Biochemist: The target is the carbon storage regulator CsrA from Gammaproteobacteria: MGLIISRRIGEEFVLFPAPGLDPTDLAEQLAEGITIRINNAIPGKAWIDIDAPRDINILRTELLTREPS

The starting nanobody, numbered sequentially along its chain, is: QVQLVESGGGLVQAGGSLRLSCAASGRTEGLIIMGWFRQAPGKEREFVAAILLVIGRTYYADSVKGRFTISRDNAKNTVYLQMNSLKPEDTAVYYCAALEPLDPYSRYADVRRYWGQGTQVTVSS

This is the structural model for those sequences.
């Protein structure tokens, strides 16, 4: 079961290792692969299922520009 | 908790350059993103640039692409904003921002955001 997000044209998500993750642990987690599936799409928008190891972070890039929490 | 301190602001003529610095201190190990926002008088604070600290991927607002460069020195917990070809419309208070996950075991559903005090940049024509 992965994380389901939606993306509009021009929007991104980024996958990257957790800070401080040991390179050997990273290699072991990646050995199973990362699956990205388009679950549904309409003009200009898609719903994406991202199934990645637990220590691979998934960042929706609008959080970079989001106002104060 | 994290403290952010900006430096490098000032007055510069149009076409000139400035380099801003932002040093993070405190419990910085969980930070995943650092970046810059700016706020001109009478306007909302707007995104300028950001960098993912682990992998170095950078993001820029369209208005600054090609003129500004964000970079990092992870050993010093510091990010820089090199601002070239400055225009009067770049005049603003520039704020450093940093993000960390609220729960380090979650997929970034919620983040804690830290802000610096801001540094004034004034570009004269």
């Amino acid at each position: 079961m992965g994380l389901i997000i939606s993306r509009r044209i021009g929007e991104e998500f980024v996958l990257f290792p957790a800070p401080g993750l040991d390179p050997t642990d990273l290699a072991e987690q990646l050995a199973e692969g990362i699956t990205i599936r388009i679950n549904n799409a309409i003009p200009g928008k898609a719903w994406i299922d991202i199934d990645a190891p637990r220590d691979i972070n998934i960042l929706r890039t609008e959080l970079l520009t989001r106002e104060p929490s | 908790q994290v403290q952010l301190v900006e430096s490098g602001g000032g007055l510069v003529q149009a076409g000139g350059s400035l380099r801003l610095s932002c040093a993070a201190s405190g419990r910085t190990e969980g930070l995943i993103i650092m970046g810059w926002f700016r706020q001109a008088p009478g306007k909302e604070r707007e995104f300028v640039a950001a960098i993912l600290l682990v992998i170095g991927r950078t993001y820029y607002a369209d208005s600054v692409k090609g003129r500004f460069t964000i970079s990092r020195d992870n050993a010093k917990n510091t990010v820089y904003l090199q601002m070239n070809s400055l225009k009067p419309e770049d005049t603003a208070v520039y704020y450093c921002a940093a993000l960390e996950p609220l729960d380090p075991y979650s997929r970034y559903a919620d983040v804690r955001r830290y802000w610096g005090q801001g540094t004034q940049v004034t570009v004269s024509s």

Structural biologist: All structures and binding effects here are computed rather than measured, and may be mistaken.

Biochemist: Does the I33V+V111T candidate hold onto CsrA as well as the starting design?

Structural biologist: Yes, it is predicted to hold better, and becomes the running best. In CDR1, the smaller Val33 keeps CsrA's Leu64 but gives up Leu59, while the binder's Leu52 and Arg107 gain Leu64 and Leu3, respectively. Position 111 in CDR3 has no lasting contact either way. This pair alone can't show which substitution helps.

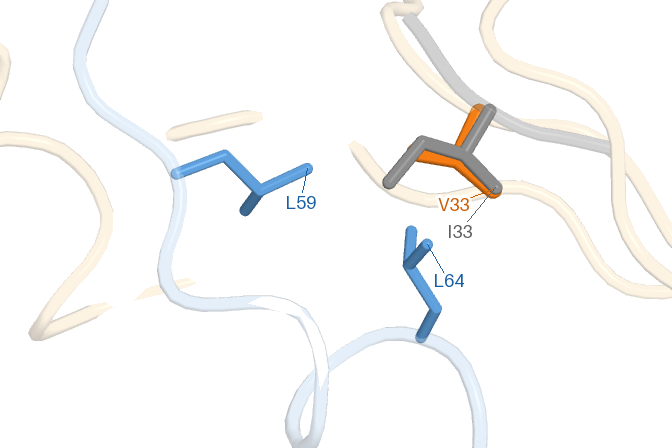
I33V beside CsrA's Leu59 and Leu64, with the old side chain gray, the new one orange and target residues blue. Throughout, dashed lines are the polar contacts of just the one model drawn; some don't hold up in repeat predictions, and the text doesn't count them.

Biochemist: Does Y105V+Y108S make it stick better?

Structural biologist: No, predicted binding stays roughly level. In CDR3, Val105 only grazes CsrA's Arg54, where tyrosine rested. Ser108 trades a hydrogen bond to CsrA's Asn57 for one to the Ile58 backbone, which may offset the lost packing.

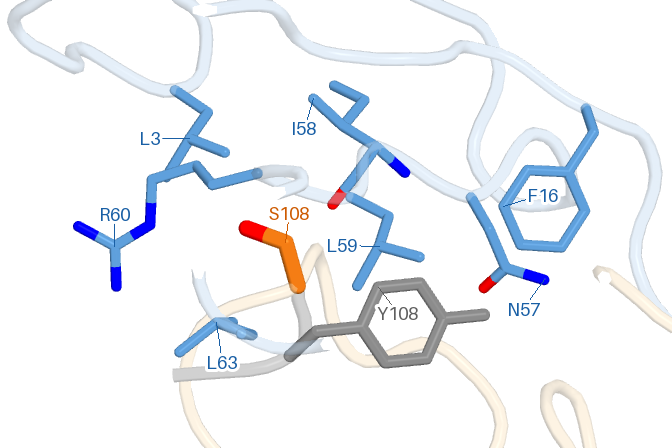
Y108S with CsrA's Asn57, Ile58 and Leu59.

Biochemist: Does Y59L+Y108H make it a weaker binder?

Structural biologist: Yes, it is predicted to be weaker. Leu59 in CDR2 still meets CsrA's Thr61 and Leu64 but loses tyrosine's hydrogen bond to Glu12. His108 keeps the bond to CsrA's Asn57 but leaves Ile58 and Leu59. Either substitution could be responsible.

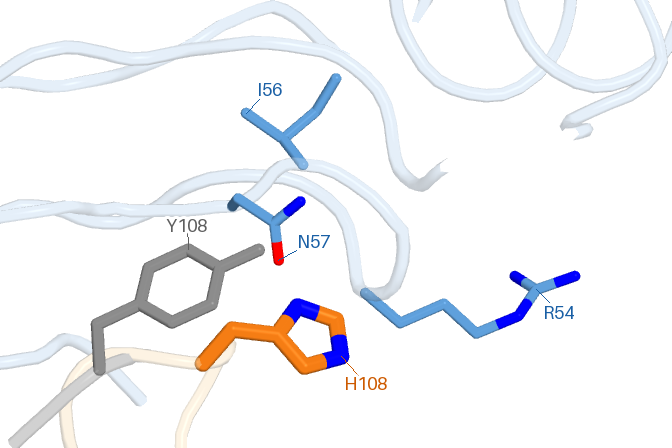
Y108H near CsrA's Arg54, Ile56 and Asn57, with the old binder laid onto the new pose.

Biochemist: Would L31F make the binder better?

Structural biologist: Probably not; modelled binding looks unchanged. Both side chains merely brush CsrA's Pro19 from CDR1, so the ring seems to have little to grip. The binder's Leu52 also slips off CsrA's Leu64.

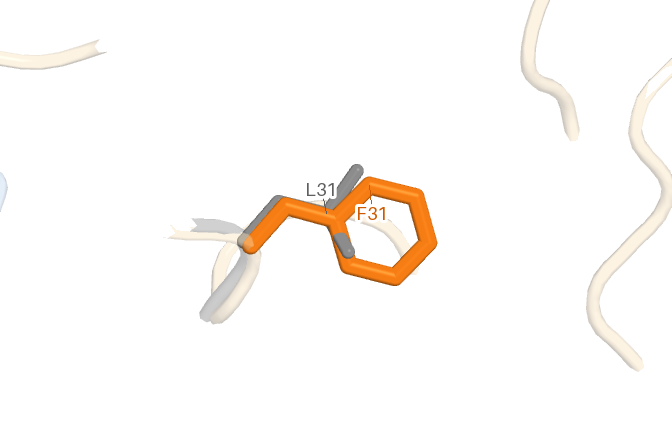
L31F, with no target residue close enough to draw.

Biochemist: Is the binder improved by R107K?

Structural biologist: It appears not; the prediction hardly moves. Arg107 in CDR3 hydrogen-bonds to CsrA's backbone at Ala52, Pro53 and Ile56. Lysine keeps only the Ala52 bond and lies against Arg54 and Ile58, suggesting the full network is dispensable.

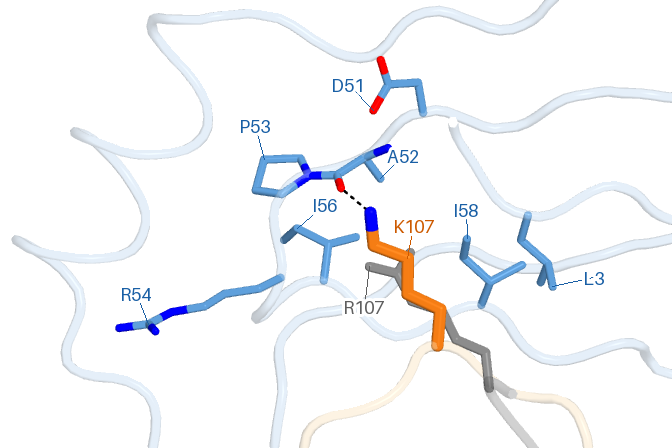
R107K with CsrA's Ala52, Pro53, Arg54, Ile56 and Ile58.

Biochemist: Does the I55D candidate hold on as well as the running best?

Structural biologist: No, it is expected to hold less well. Ile55 in CDR2 rests on CsrA's Phe16, and a carboxylate would probably be costly to bury against that ring. The candidate can't be placed reliably, so its new contacts are unknown.

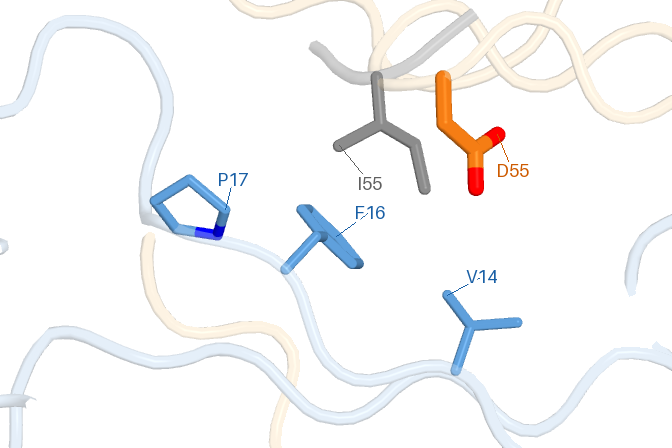
I55D beside CsrA's Val14, Phe16 and Pro17.

Biochemist: Does Y105N+R107S tighten binding?

Structural biologist: No, computed binding stays about where it was. Asn105 scarcely reaches CsrA's Arg54. Ser107 drops arginine's hydrogen bonds to the target backbone but still touches Leu3 and Ile58. Neither large CDR3 side chain seems essential.

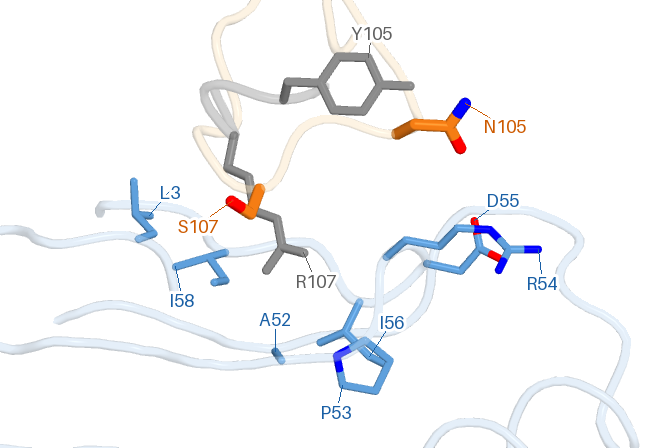
Y105N+R107S with CsrA's Leu3, Ala52 to Ile56, and Ile58.

Biochemist: Does Y59L alone weaken the binder?

Structural biologist: Yes, predicted binding is weaker, so it could account for the Y59L+Y108H result. The binder's Tyr59 lies on CsrA's Thr61 and Leu64 and hydrogen-bonds to Glu12. Leucine lacks the hydroxyl, and its branched shape may fit poorly, but its pose is too uncertain to tell.

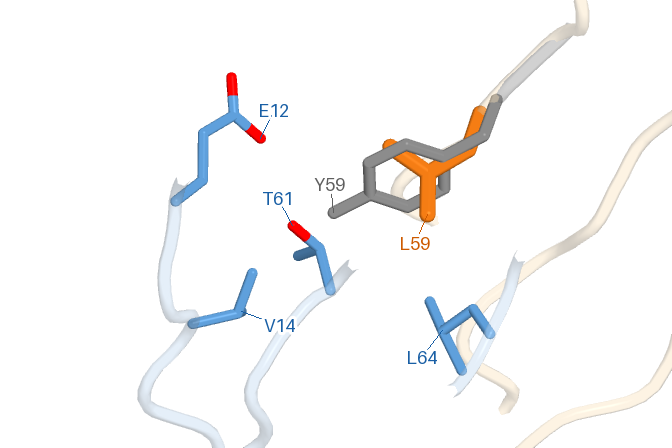
Y59L with CsrA's Glu12, Val14, Thr61 and Leu64.

Biochemist: Would L52I+R112Y make a better binder?

Structural biologist: Probably, yes; predicted binding improves, and this becomes the running best. Arg112 in CDR3 has no stable partner, whereas tyrosine sits against CsrA's Leu64 and hydrogen-bonds to its backbone. In CDR2, Ile52 keeps CsrA's Val14 and Phe16 and exchanges Leu64 for Leu59, while Ala50 picks up Leu64. Together these apparently outweigh backbone bonds lost by the binder's Arg107 and Arg113.

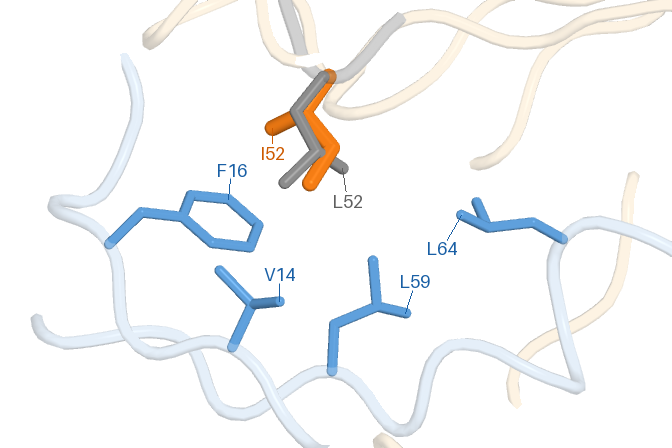
L52I among CsrA's Val14, Phe16, Leu59 and Leu64.

Biochemist: Is that design improved by L99M?

Structural biologist: It appears so in the predictions, and Met99 is carried forward. Leucine at this CDR3 position makes no consistent contact, while the longer, flexible methionine just reaches CsrA's Leu59 and Leu63. It may fill a hydrophobic gap, though such light contacts hardly explain the gain.

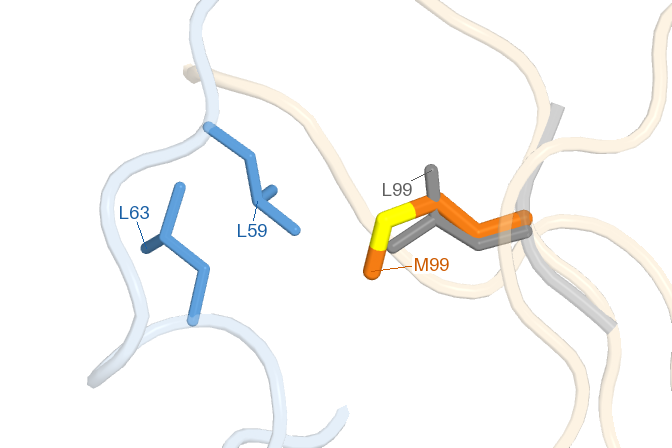
L99M near CsrA's Leu59 and Leu63.

Biochemist: Does the I52F+D110V candidate still hold on as well?

Structural biologist: Yes, about as well by prediction, so the running best stands. Phe52 adds CsrA's Leu64 as the binder's Ala50 loses it. In CDR3, Val110 settles against CsrA's Leu59 and Leu63, which aspartate only skims. The extra packing brings no evident benefit.

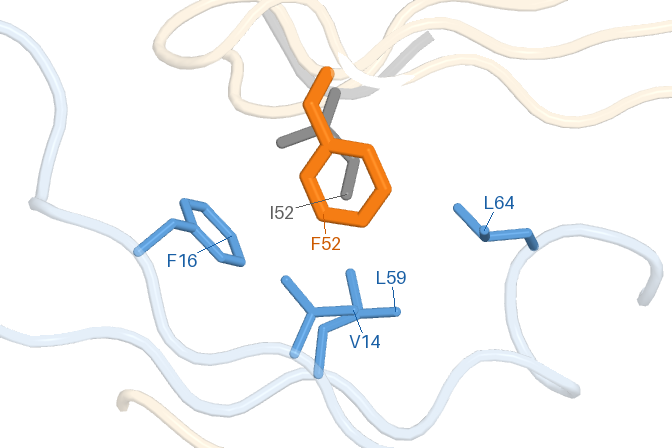
I52F among CsrA's Val14, Phe16, Leu59 and Leu64.

Biochemist: Does T111V make it stick better?

Structural biologist: No, modelled binding is much the same, so Thr111 stays. Threonine brushes CsrA's Pro68; valine leans on Leu63, while the binder's Phe37 loses Thr65 and Arg66. This reversal hints that I33V drove the first gain, although the surrounding sequence has since changed.

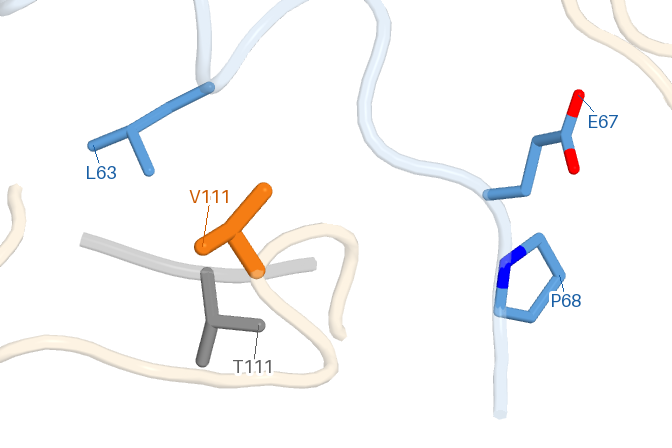
T111V with CsrA's Leu63, Glu67 and Pro68.

Biochemist: Does I55Y+Y112E make it a weaker binder?

Structural biologist: Yes, far weaker in the prediction, with no dependable pose. The substitutions replace Ile55, which covers CsrA's Phe16, and Tyr112, which holds Leu64. A bulky ring might crowd the first site and a charge might suit the second poorly, but their effects can't be separated.

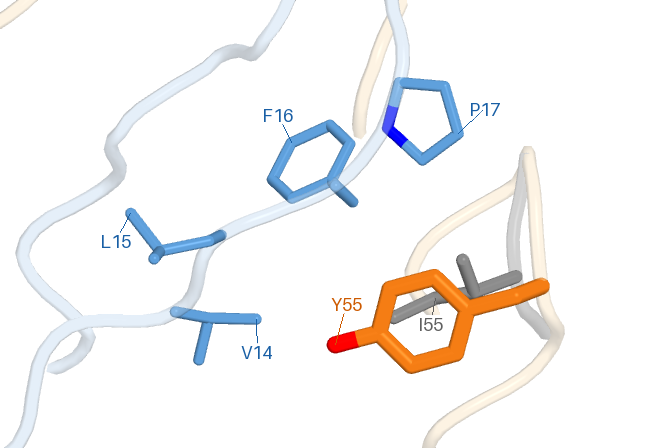
I55Y beside CsrA's Val14 to Pro17.

Biochemist: Would A50V make the binder better?

Structural biologist: Probably not; computed binding looks worse. Both residues touch CsrA's Leu64 from CDR2, but with valine the framework's Phe47 loses that leucine. The added bulk may disturb an already snug fit.

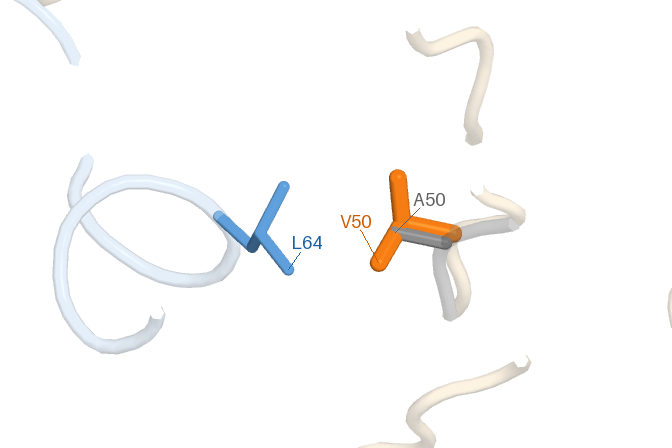
A50V next to CsrA's Leu64.

Biochemist: Is the binder improved by Y112F?

Structural biologist: It appears not; predicted binding worsens sharply. Phenylalanine still lies on CsrA's Leu64 but cannot hydrogen-bond to its backbone. The framework's Phe37 also loses CsrA's Thr65, Arg66 and Glu67, so the hydroxyl may pin the end of that helix against the nanobody.

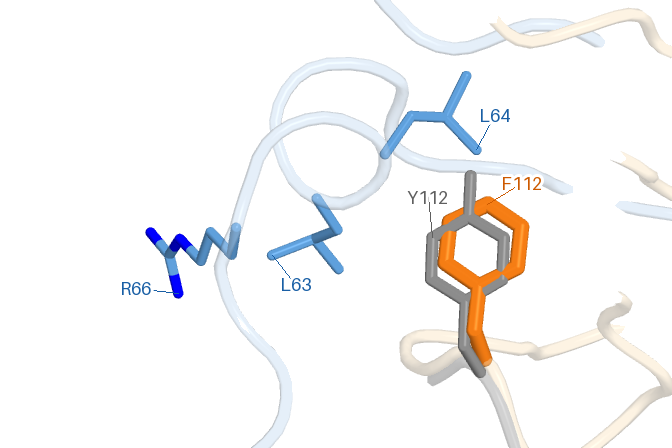
Y112F with CsrA's Leu63, Leu64 and Arg66.

Biochemist: Does the D110Y candidate hold on as well as the running best?

Structural biologist: Yes, it is predicted to hold even better, and takes its place. Where aspartate makes glancing contact, Tyr110 lies along CsrA's Asn57, Ile58 and Leu59, hydrogen-bonding to Asn57 and the Ile58 backbone. The binder's Arg107 also gains a main-chain bond with Ile58. Tyrosine probably suits this strand because it offers both a broad packing surface and a polar group.

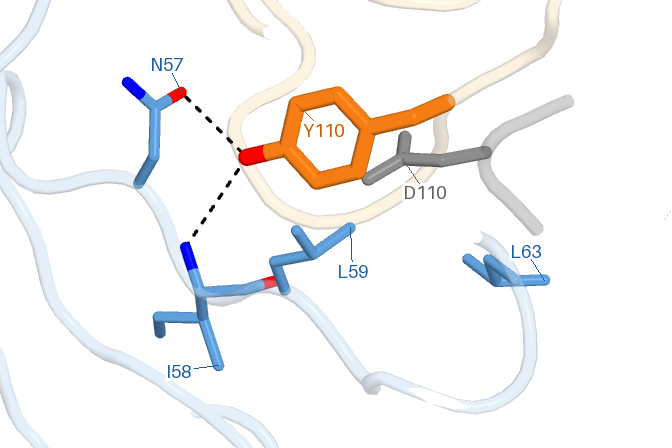
D110Y with CsrA's Asn57, Ile58, Leu59 and Leu63.

Biochemist: Does Y112L weaken it?

Structural biologist: Yes, binding is expected to be weaker. Leucine loses the backbone bond to CsrA's Leu64 and only skims that residue and its neighbors. The framework's Phe37 and Trp115 lose CsrA's Glu67 and Pro68, respectively, again suggesting that tyrosine steadies this segment.

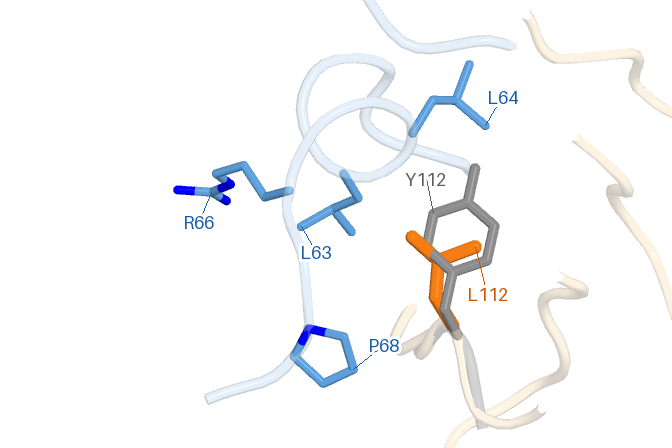
Y112L with CsrA's Leu63, Leu64, Arg66 and Pro68.

Biochemist: Does Y59M make it stick better?

Structural biologist: No, predicted binding stays level, so Tyr59 remains. Methionine covers CsrA's Thr61 and Leu64 as tyrosine does, and in this running best there is no Glu12 hydrogen bond to lose. Its unbranched chain may adapt better than leucine, though leucine appears only on an earlier background.

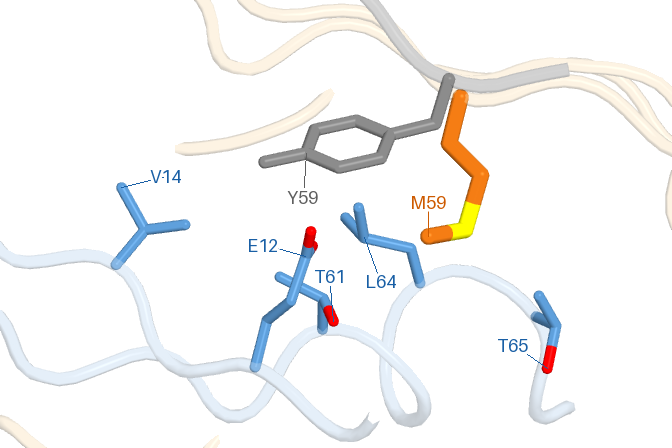
Y59M with CsrA's Glu12, Thr61 and Leu64.

Biochemist: Which design is best overall?

Structural biologist: The one carrying I33V+L52I+L99M+D110Y+V111T+R112Y. It is predicted to bind far better than the start, with a confidently modelled interface: QVQLVESGGGLVQAGGSLRLSCAASGRTEGLIVMGWFRQAPGKEREFVAAIILVIGRTYYADSVKGRFTISRDNAKNTVYLQMNSLKPEDTAVYYCAAMEPLDPYSRYAYTYRYWGQGTQVTVSS

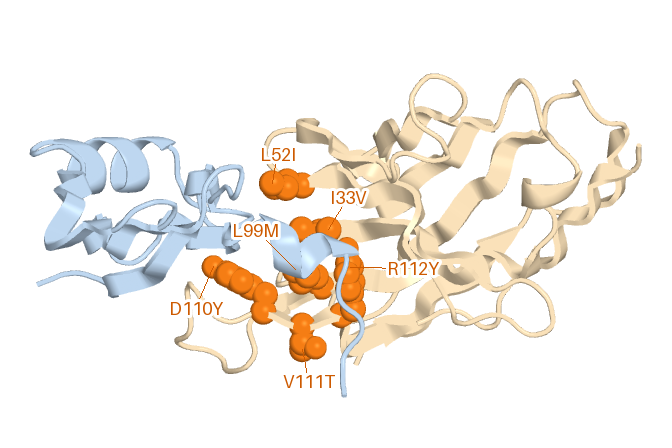
The final complex, with CsrA pale blue, the binder pale orange and side chains that differ from the start as orange spheres.

Biochemist: What does CsrA want from a binder?

Structural biologist: The predictions favor hydrophobic cover for its Val14, Phe16, Leu59, Leu63 and Leu64, supplied by the binder's Val33, Ile52, Ile55 and Met99, with tyrosine or methionine at 59. They also favor CDR3 tyrosines that both pack and hydrogen-bond to the target backbone: Tyr110 at the strand around Ile58, and Tyr112 at the helix around Leu64. The framework's Phe37, Phe47 and Trp115 support CsrA's Leu64 to Pro68, and its Arg45 forms a salt bridge with Glu67.

Binder positions 31, 105, 107 and 111 appear tolerant of the substitutions tried. The predictions argue against aspartate at 55, leucine at 59, enlarging Ala50 to valine and, above all, replacing Tyr112, even with phenylalanine.